# Editing a minibinder against a Stenotrophomonas type 1 fimbrial protein

The target is a type 1 fimbrial protein from an unclassified Stenotrophomonas.

Target sequence: MIAPSPQDTLKPMKIRASLTLPALLCTGLAFPCAATPLEITGEVTASTCLVNDSNGPIHIDLGRTSLSRINSLTRRDDTAFAITVSCPGSTGAQQIGLQLTGPADPVTGAIALDGPSSATRIGVAILTGQGEKLRMDEQPITLVNVPAGGQRRLDFFAALVPLGDGATAGSVRARAELTLIYR

Starting binder: DIEQRFILNGNVQDIHDPALDATLRIRHHSDGTITARLRIKGRPPVDAPVTKLSPNRFRVRIRRRRQ

In silico complex, binder last:
């Protein structure tokens, strides 16, 4: 068999296999539920971009800070991080939707801490490179243009923020999800 | 010492097919596994096995049985 088709790698691709047309067998009959069981099969080849060359988790070390810095809002220890998108095998520029989401505090939109955390009433705010705070629930899709054969870097900051009065010190772990959306 | 960490996790690839009004969601899990879910509007979602062909190409086999 010839390797899975290069045609399927030229851009973020449609689902190409017809779910109604398995090889030679199930033409026309793939869907009828007669007295015999039916099996509906299909294959699709999907091509994606890469995030930071690996699509693996990105670990951001927020370092240490004090409650007085967290509460002051005039002294923040923001931690920079980047998301770099590349689309190998693309023959043209691609527009990709990018969405960051996480379990969010309903008032601030900051990421709520994971259960192993011991700090209380502290969250993780995500900011764009321009300093705009993101609401981490149902974040709007940001369109990113990735040049052919190239990559696009997006810069962000992560910051510890209070979720109200009475924050307490402790360990912090938080998680968010990155979604790339192909049109 | 206690370290403070933020983990950006669960890299997700949503591939939309407007002709079918369908979305193929490929999820990269932190343990290295890859799963796929096909959603066609008006139908229940279908989980499907994924074969990684290259770092950015995947084969998804969709199999559904009716009685």
């Amino acid at each position: 068999m010839i390797a899975p088709s290069p045609q399927d790698t030229l851009k973020p691709m449609k689902i190409r296999a017809s779910l109604t047309l398995p090889a030679l067998l199930c033409t026309g009959l793939a869907f009828p539920c007669a007295a015999t069981p039916l099996e509906i099969t299909g294959e699709v080849t999907a091509s994606t971009c890469l995030v930071n060359d690996s699509n693996g988790p990105i670990h951001i070390d927020l370092g240490r800070t004090s409650l007085s810095r967290i509460n002051s809002l005039t002294r923040r220890d923001d931690t920079a991080f980047a998301i770099t998108v590349s689309c190998p095998g693309s023959t043209g520029a691609q527009q990709i939707g990018l969405q960051l989401t996480g379990p969010a505090d309903p008032v601030t939109g900051a990421i709520a801490l994971d259960g192993p955390s011991s700090a209380t009433r502290i969250g993780v705010a995500i900011l764009t490179g321009q300093g705009e705070k993101l609401r981490m629930d149902e974040q709007p899709i940001t369109l990113v243009n990735v040049p052919a054969g190239g990559q696009r870097r997006l810069d962000f900051f992560a910051a510890l923020v209070p979720l109200g009065d009475g924050a307490t010190a402790g360990s912090v772990r938080a998680r968010a999800e990155l979604t790339l959306i192909y049109r | 010492d206690i370290e403070q960490r933020f983990i950006l996790n669960g890299n997700v690839q949503d591939i939309h097919d407007p002709a079918l009004d369908a979305t193929l969601r490929i999820r990269h899990h932190s343990d290295g596994t890859i799963t796929a879910r096909l959603r066609i509007k008006g139908r229940p979602p279908v989980d499907a096995p994924v074969t990684k062909l290259s770092p950015n190409r995947f084969r998804v086999r969709i199999r559904r049985r009716r009685q």

All structures and effects on binding here are a model's predictions, presumably reasonable but not measured.

## Step 1: N11->Q and Q13->S

In the binder's first strand, N11 rests against target N55, while Q13 contacts target T48 and L180 and hydrogen-bonds to Y182. Per the model, the pair probably enhances recognition of the target, and it becomes the parent, the design on which further edits are made.

The longer Q11 reaches target V51 and hydrogen-bonds to the G56 backbone. S13 keeps T48 and Y182 but loses the hydrogen bond. The added reach may outweigh that loss, though neither edit is tested alone.

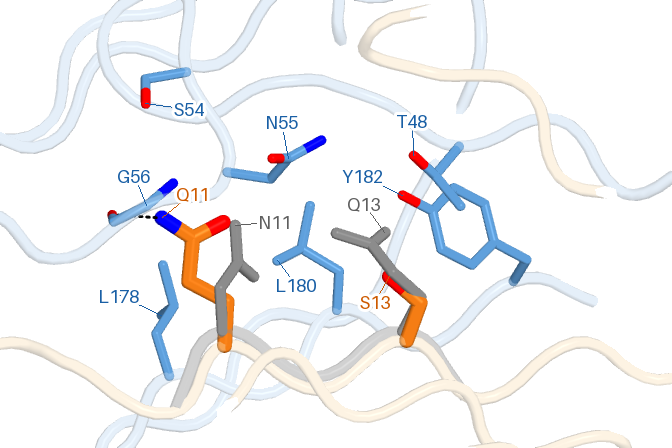
N11->Q and Q13->S near target T48, N55, G56 and Y182, with old side chains gray, new ones orange and target residues blue. The close-ups each come from a single predicted structure, whose polar contacts are dashed; the description keeps to bonds found in a majority of the models.

## Step 2: F6->E and N9->A

Binder F6 sits among hydrophobic target residues, including I60, L62, F81 and V124. N9 touches target P57 and R175 and pairs with the A176 backbone. Relative to the parent, predicted affinity is raised, and both edits are kept.

E6 hydrogen-bonds to target H59 and lies against R173, while A9 pairs with the I58 backbone. The strand appears to slip by one residue: binder I7 takes over the contacts with I60, L62 and V124. This would explain how a charge can replace a buried ring, since position 6 now faces polar neighbors.

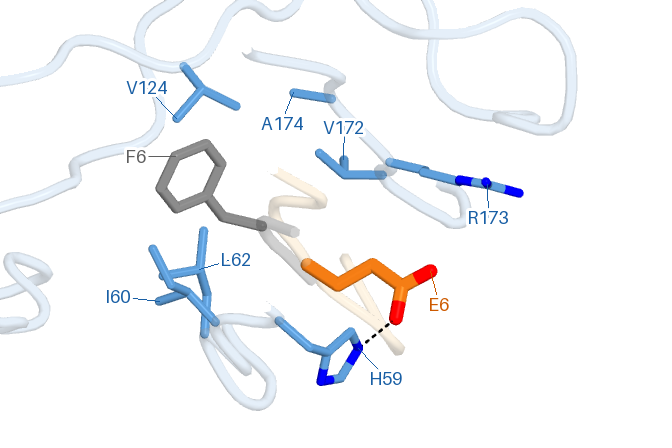
F6->E with target H59, I60, L62 and R173.

## Step 3: I15->F

Binder I15, late in the first strand, leans on target Y182. Introduced into this binder, I15->F is predicted to be roughly neutral, and the parent stays.

The ring also reaches target A46, S47 and T48, but binder L8 loses touch with target P57. There seems to be room for bulk here, with little reward.

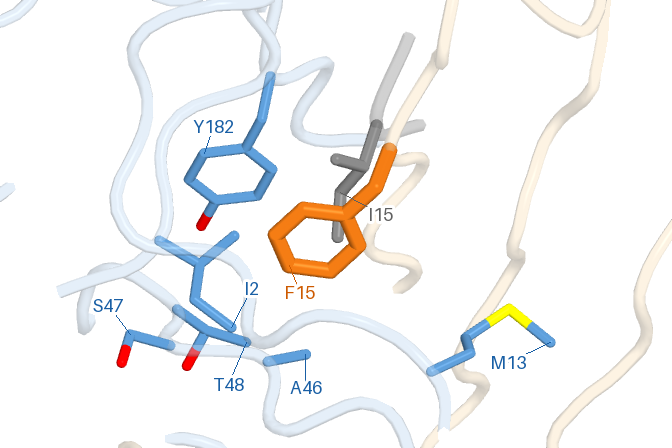
I15->F beside target A46, S47, T48 and Y182.

## Step 4: A9->S and R57->E

Binder A9 pairs with target I58 and touches A176. R57, in the binder's sixth strand, rests on target S47. Introduced into the parent, these edits produce a predicted loss in binding and are dropped.

Both new residues only graze the target, and position 9 loses its backbone pairing. A hydroxyl may suit that greasy site poorly, although the charge reversal could also be responsible.

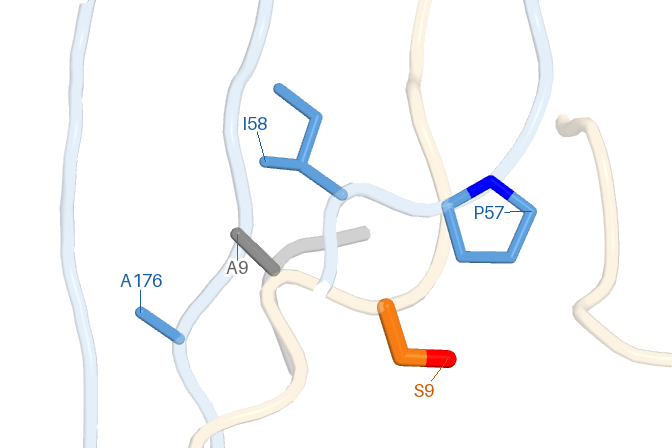
A9->S near target P57, I58 and A176.

## Step 5: I7->V and L24->E

Binder I7 pairs with target I60 and nestles against L62 and V124. L24, in the second strand, brushes target V44 and A46. Here is what the pair does in the model: it lowers affinity sharply, and the parent stays.

No reliable complex is predicted. Valine may underfill the hydrophobic site, or glutamate may bring charge into nonpolar surroundings.

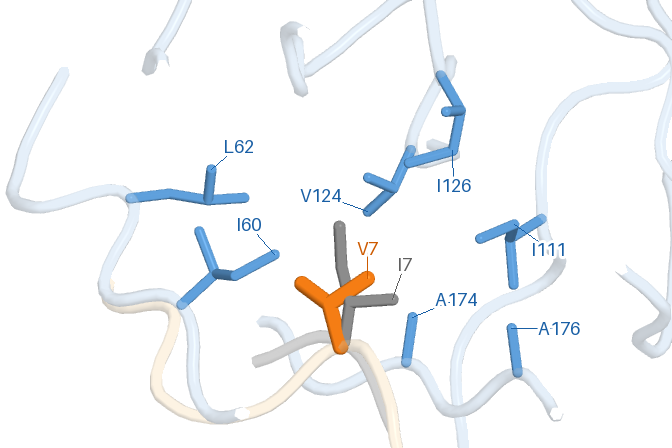
I7->V among target I60, L62, V124 and I126.

## Step 6: I7->H and R61->Y

These edits replace the same buried I7 and, in the sixth strand, R61, which lies against target E43. Per the model, they probably impair recognition severely, and neither is kept.

Again the binder cannot be placed with confidence. A polar ring seems ill suited to the aliphatic site, and tyrosine gives up a positive charge beside E43. Both losses involving I7 suggest it matters, but neither isolates it.

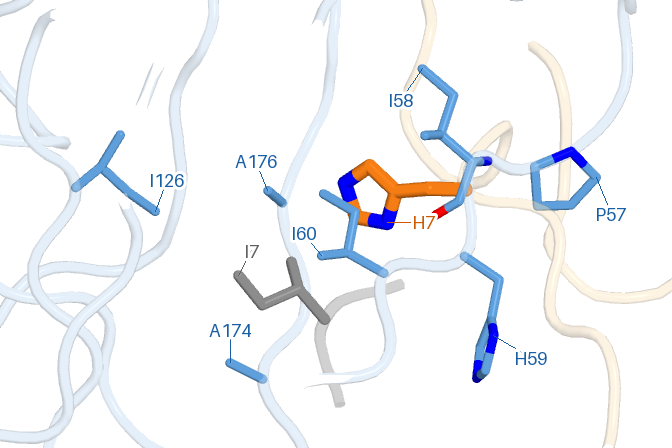
I7->H laid onto the parent's pose, near target I60, I126 and A174.

## Step 7: H28->G

H28, in the binder's second strand, touches target N55 and hydrogen-bonds to its backbone. With this edit, predicted affinity falls far below the parent's, so H28 stays.

The model finds no dependable binding arrangement. Glycine removes the side chain that meets N55, and its flexibility may also loosen the binder's sheet.

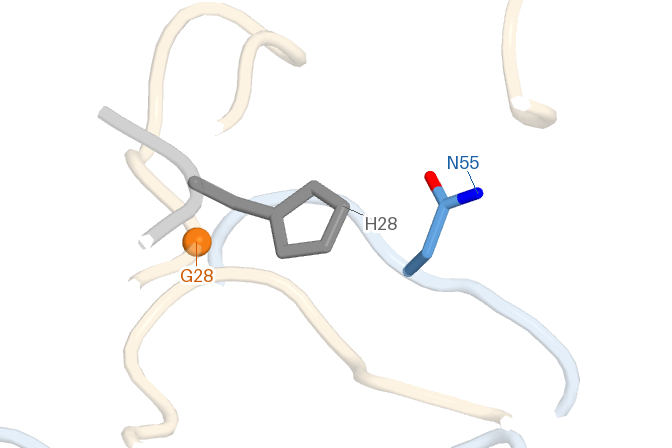
H28->G laid onto the parent's pose, beside target N55.

## Step 8: A19->K

A19 lies in a binder loop with no lasting target contact. Introduced into this binder, A19->K is an essentially neutral change for predicted binding and is not adopted.

K19 finds no steady partner either, so its charge presumably stays in solvent.

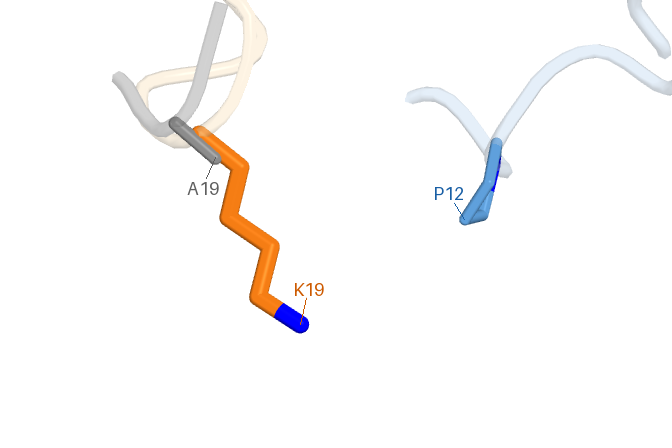
A19->K with target P12.

## Step 9: R43->Q and R64->S

Both are binder loop residues: R43 has no consistent target contact, and R64 pairs with the backbone of target I40. Introduced into the parent, the edits produce about no net change in predicted binding, and the parent stays.

Q43 remains free and S64 keeps the pairing, which plausibly needs no particular side chain.

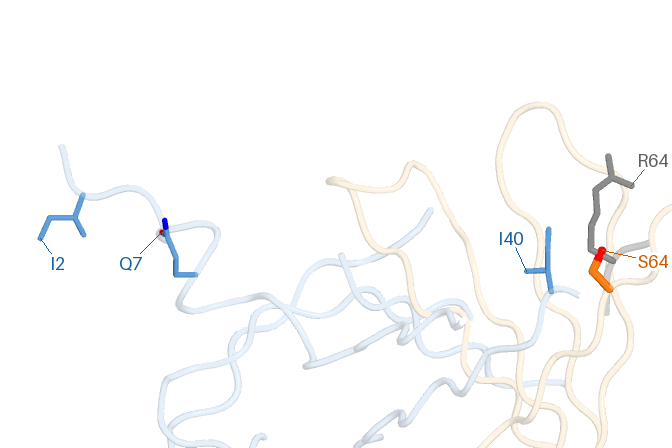
R64->S near target I2, Q7 and I40.

## Step 10: R43->Y

The same unengaged binder arginine now becomes aromatic. In the model, this keeps affinity about unchanged, and it is not carried forward.

Like glutamine, tyrosine makes no lasting contact, suggesting that this position has little say in recognition.

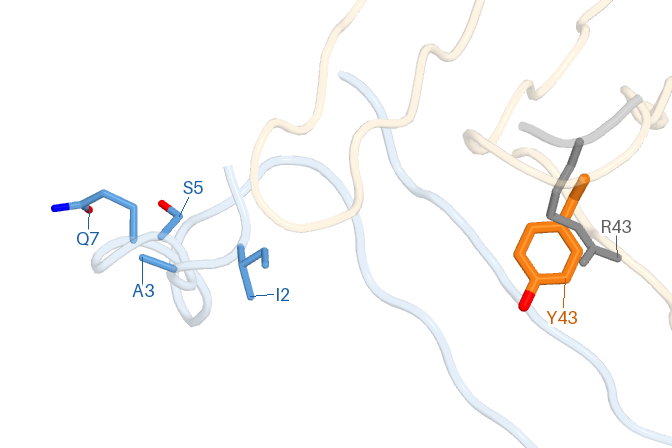
R43->Y with target I2, A3, S5 and Q7.

## Step 11: I2->P

Near the binder's N-terminus, I2 pairs with target T65 and contacts I70, L160, A169 and V172. Per the model, I2->P probably enhances recognition, and it joins the parent.

P2 merely skims target S171, so its own contacts do not explain the gain. Binder R5 trades hydrogen bonds to the target backbone at L62 and G63 for ones at T65 and G170, and I7 gains target A174. Proline may favor this rearrangement by restricting the chain.

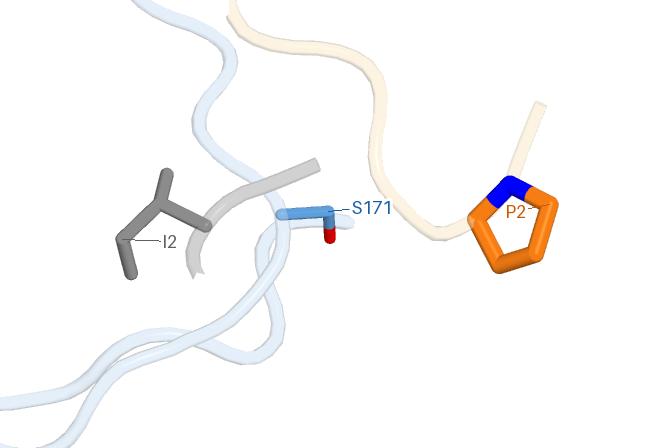
I2->P near target S171, with the old binder laid onto the new pose.

## Step 12: R5->L and E6->N

Binder R5 pairs with target L62 and hydrogen-bonds to the T65 and G170 backbones. E6 hydrogen-bonds to target H59 and forms a salt bridge with R173. Relative to the parent, predicted affinity is greatly lowered, and the pair is discarded.

The binder shifts. L5 lies against target L62 and V172 through A174, while N6 retains only backbone pairing with A174. The lost polar links probably help hold the strand in register.

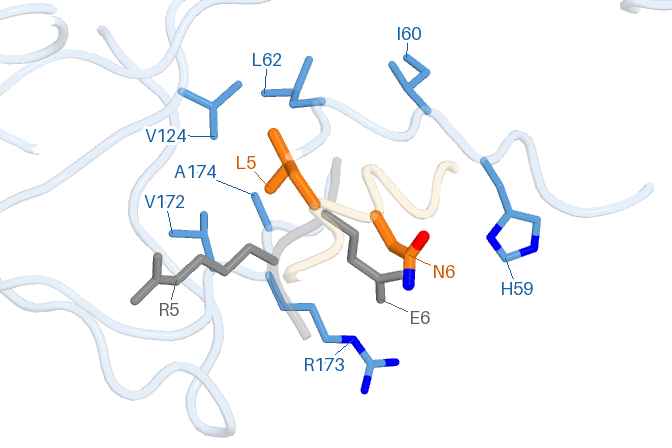
R5->L and E6->N among target H59, L62, V172 and R173.

## Step 13: D14->Y and F58->L

Binder D14 touches target T179 and I181 and pairs with L180 and Y182. F58, in the sixth strand, pairs with target A46 and rests on T48. Introduced into this binder, the edits are a predicted setback and are left behind.

Y14 keeps the aspartate's contacts, but L58 loses T48, and binder H16 lets go of target Y182 and R183. Either the smaller side chain or the disturbed strand end could account for the loss.

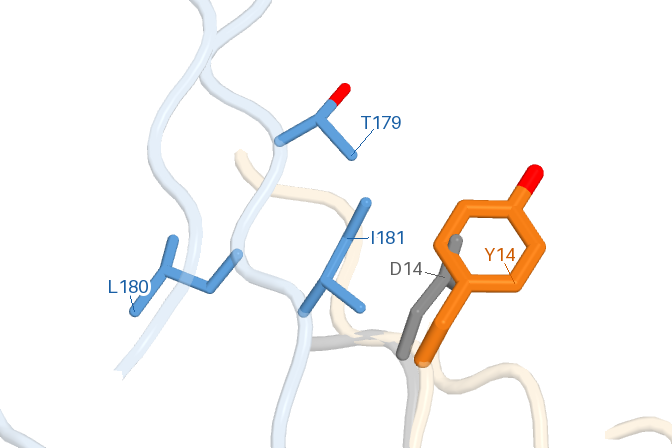
D14->Y beside target T179, L180 and I181.

## Step 14: A9->M and S13->H

Binder A9 contacts target I58 and A176, while S13 now only grazes target T48, L180 and Y182. Introduced into the parent, the pair produces a predicted gain in binding and is kept.

M9 extends to target L100, E177 and L178, apparently filling hydrophobic space that alanine leaves empty. H13 settles against T48, L180 and Y182 and restores the hydrogen bond to Y182 that the original glutamine made. Both may contribute.

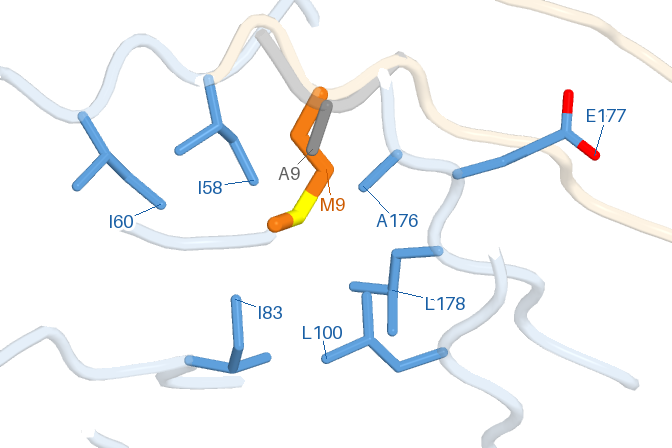
A9->M among target I58, I83, L100, A176 and L178.

## Step 15: M9->P and N56->D

Binder M9 occupies that pocket and pairs with target I58. N56, in a loop, hydrogen-bonds to the target T48 backbone and touches L50 and P88. Here the model has affinity dropping steeply, and the parent stands.

No trustworthy complex emerges. Proline lacks the backbone NH used in strand pairing, and aspartate replaces a hydrogen-bond donor with a charge. Either could be disruptive.

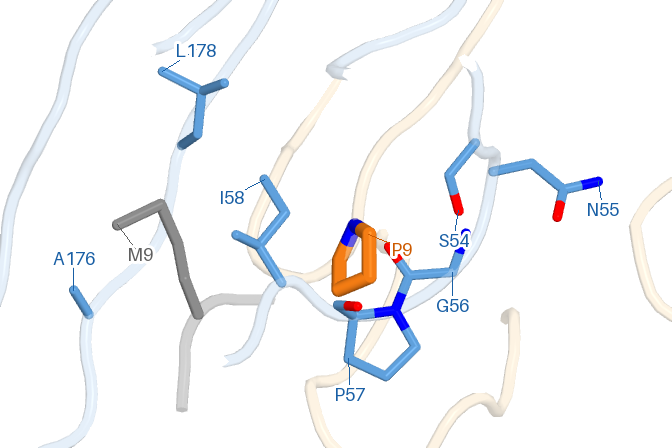
M9->P laid onto the parent's pose, near target I58, A176 and L178.

## The resulting design

The best design comes from step 14 and differs from the start by I2->P, F6->E, N9->M, N11->Q and Q13->H. Its interface is modelled with confidence, and it is predicted to bind far better than the starting binder.

Final sequence: DPEQREILMGQVHDIHDPALDATLRIRHHSDGTITARLRIKGRPPVDAPVTKLSPNRFRVRIRRRRQ

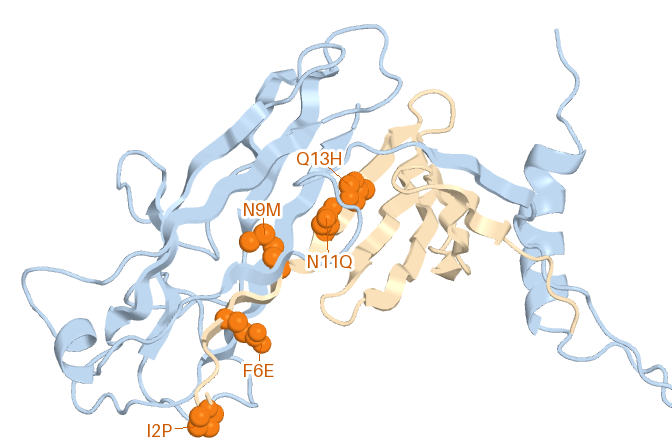
The final complex, with the target pale blue, the binder pale orange and side chains that differ from the start as orange spheres.

## What this target wants

The predictions favor a binder whose first strand pairs with target I58 to L62 on one side and V172 to Y182 on the other, while its sixth strand pairs with G42 to A46.

Inward-facing binder positions suit aliphatic side chains: isoleucine at 7 and methionine at 9. Polar partners are favored around them: R5 and Q11 for the target backbone, E6 for H59 and R173, and H13 for Y182. Proline at 2 helps, and H28 is worth preserving beside target N55. Binder N56 and F58, both at target T48, are prudent to keep, though their evidence comes from paired edits.

The modelled losses argue against shrinking position 7, putting polar groups at 7 or 9, placing proline within the paired strand, or stripping the charges from 5 and 6. The substitutions tried at 15, 19, 43 and 64 offer little either way.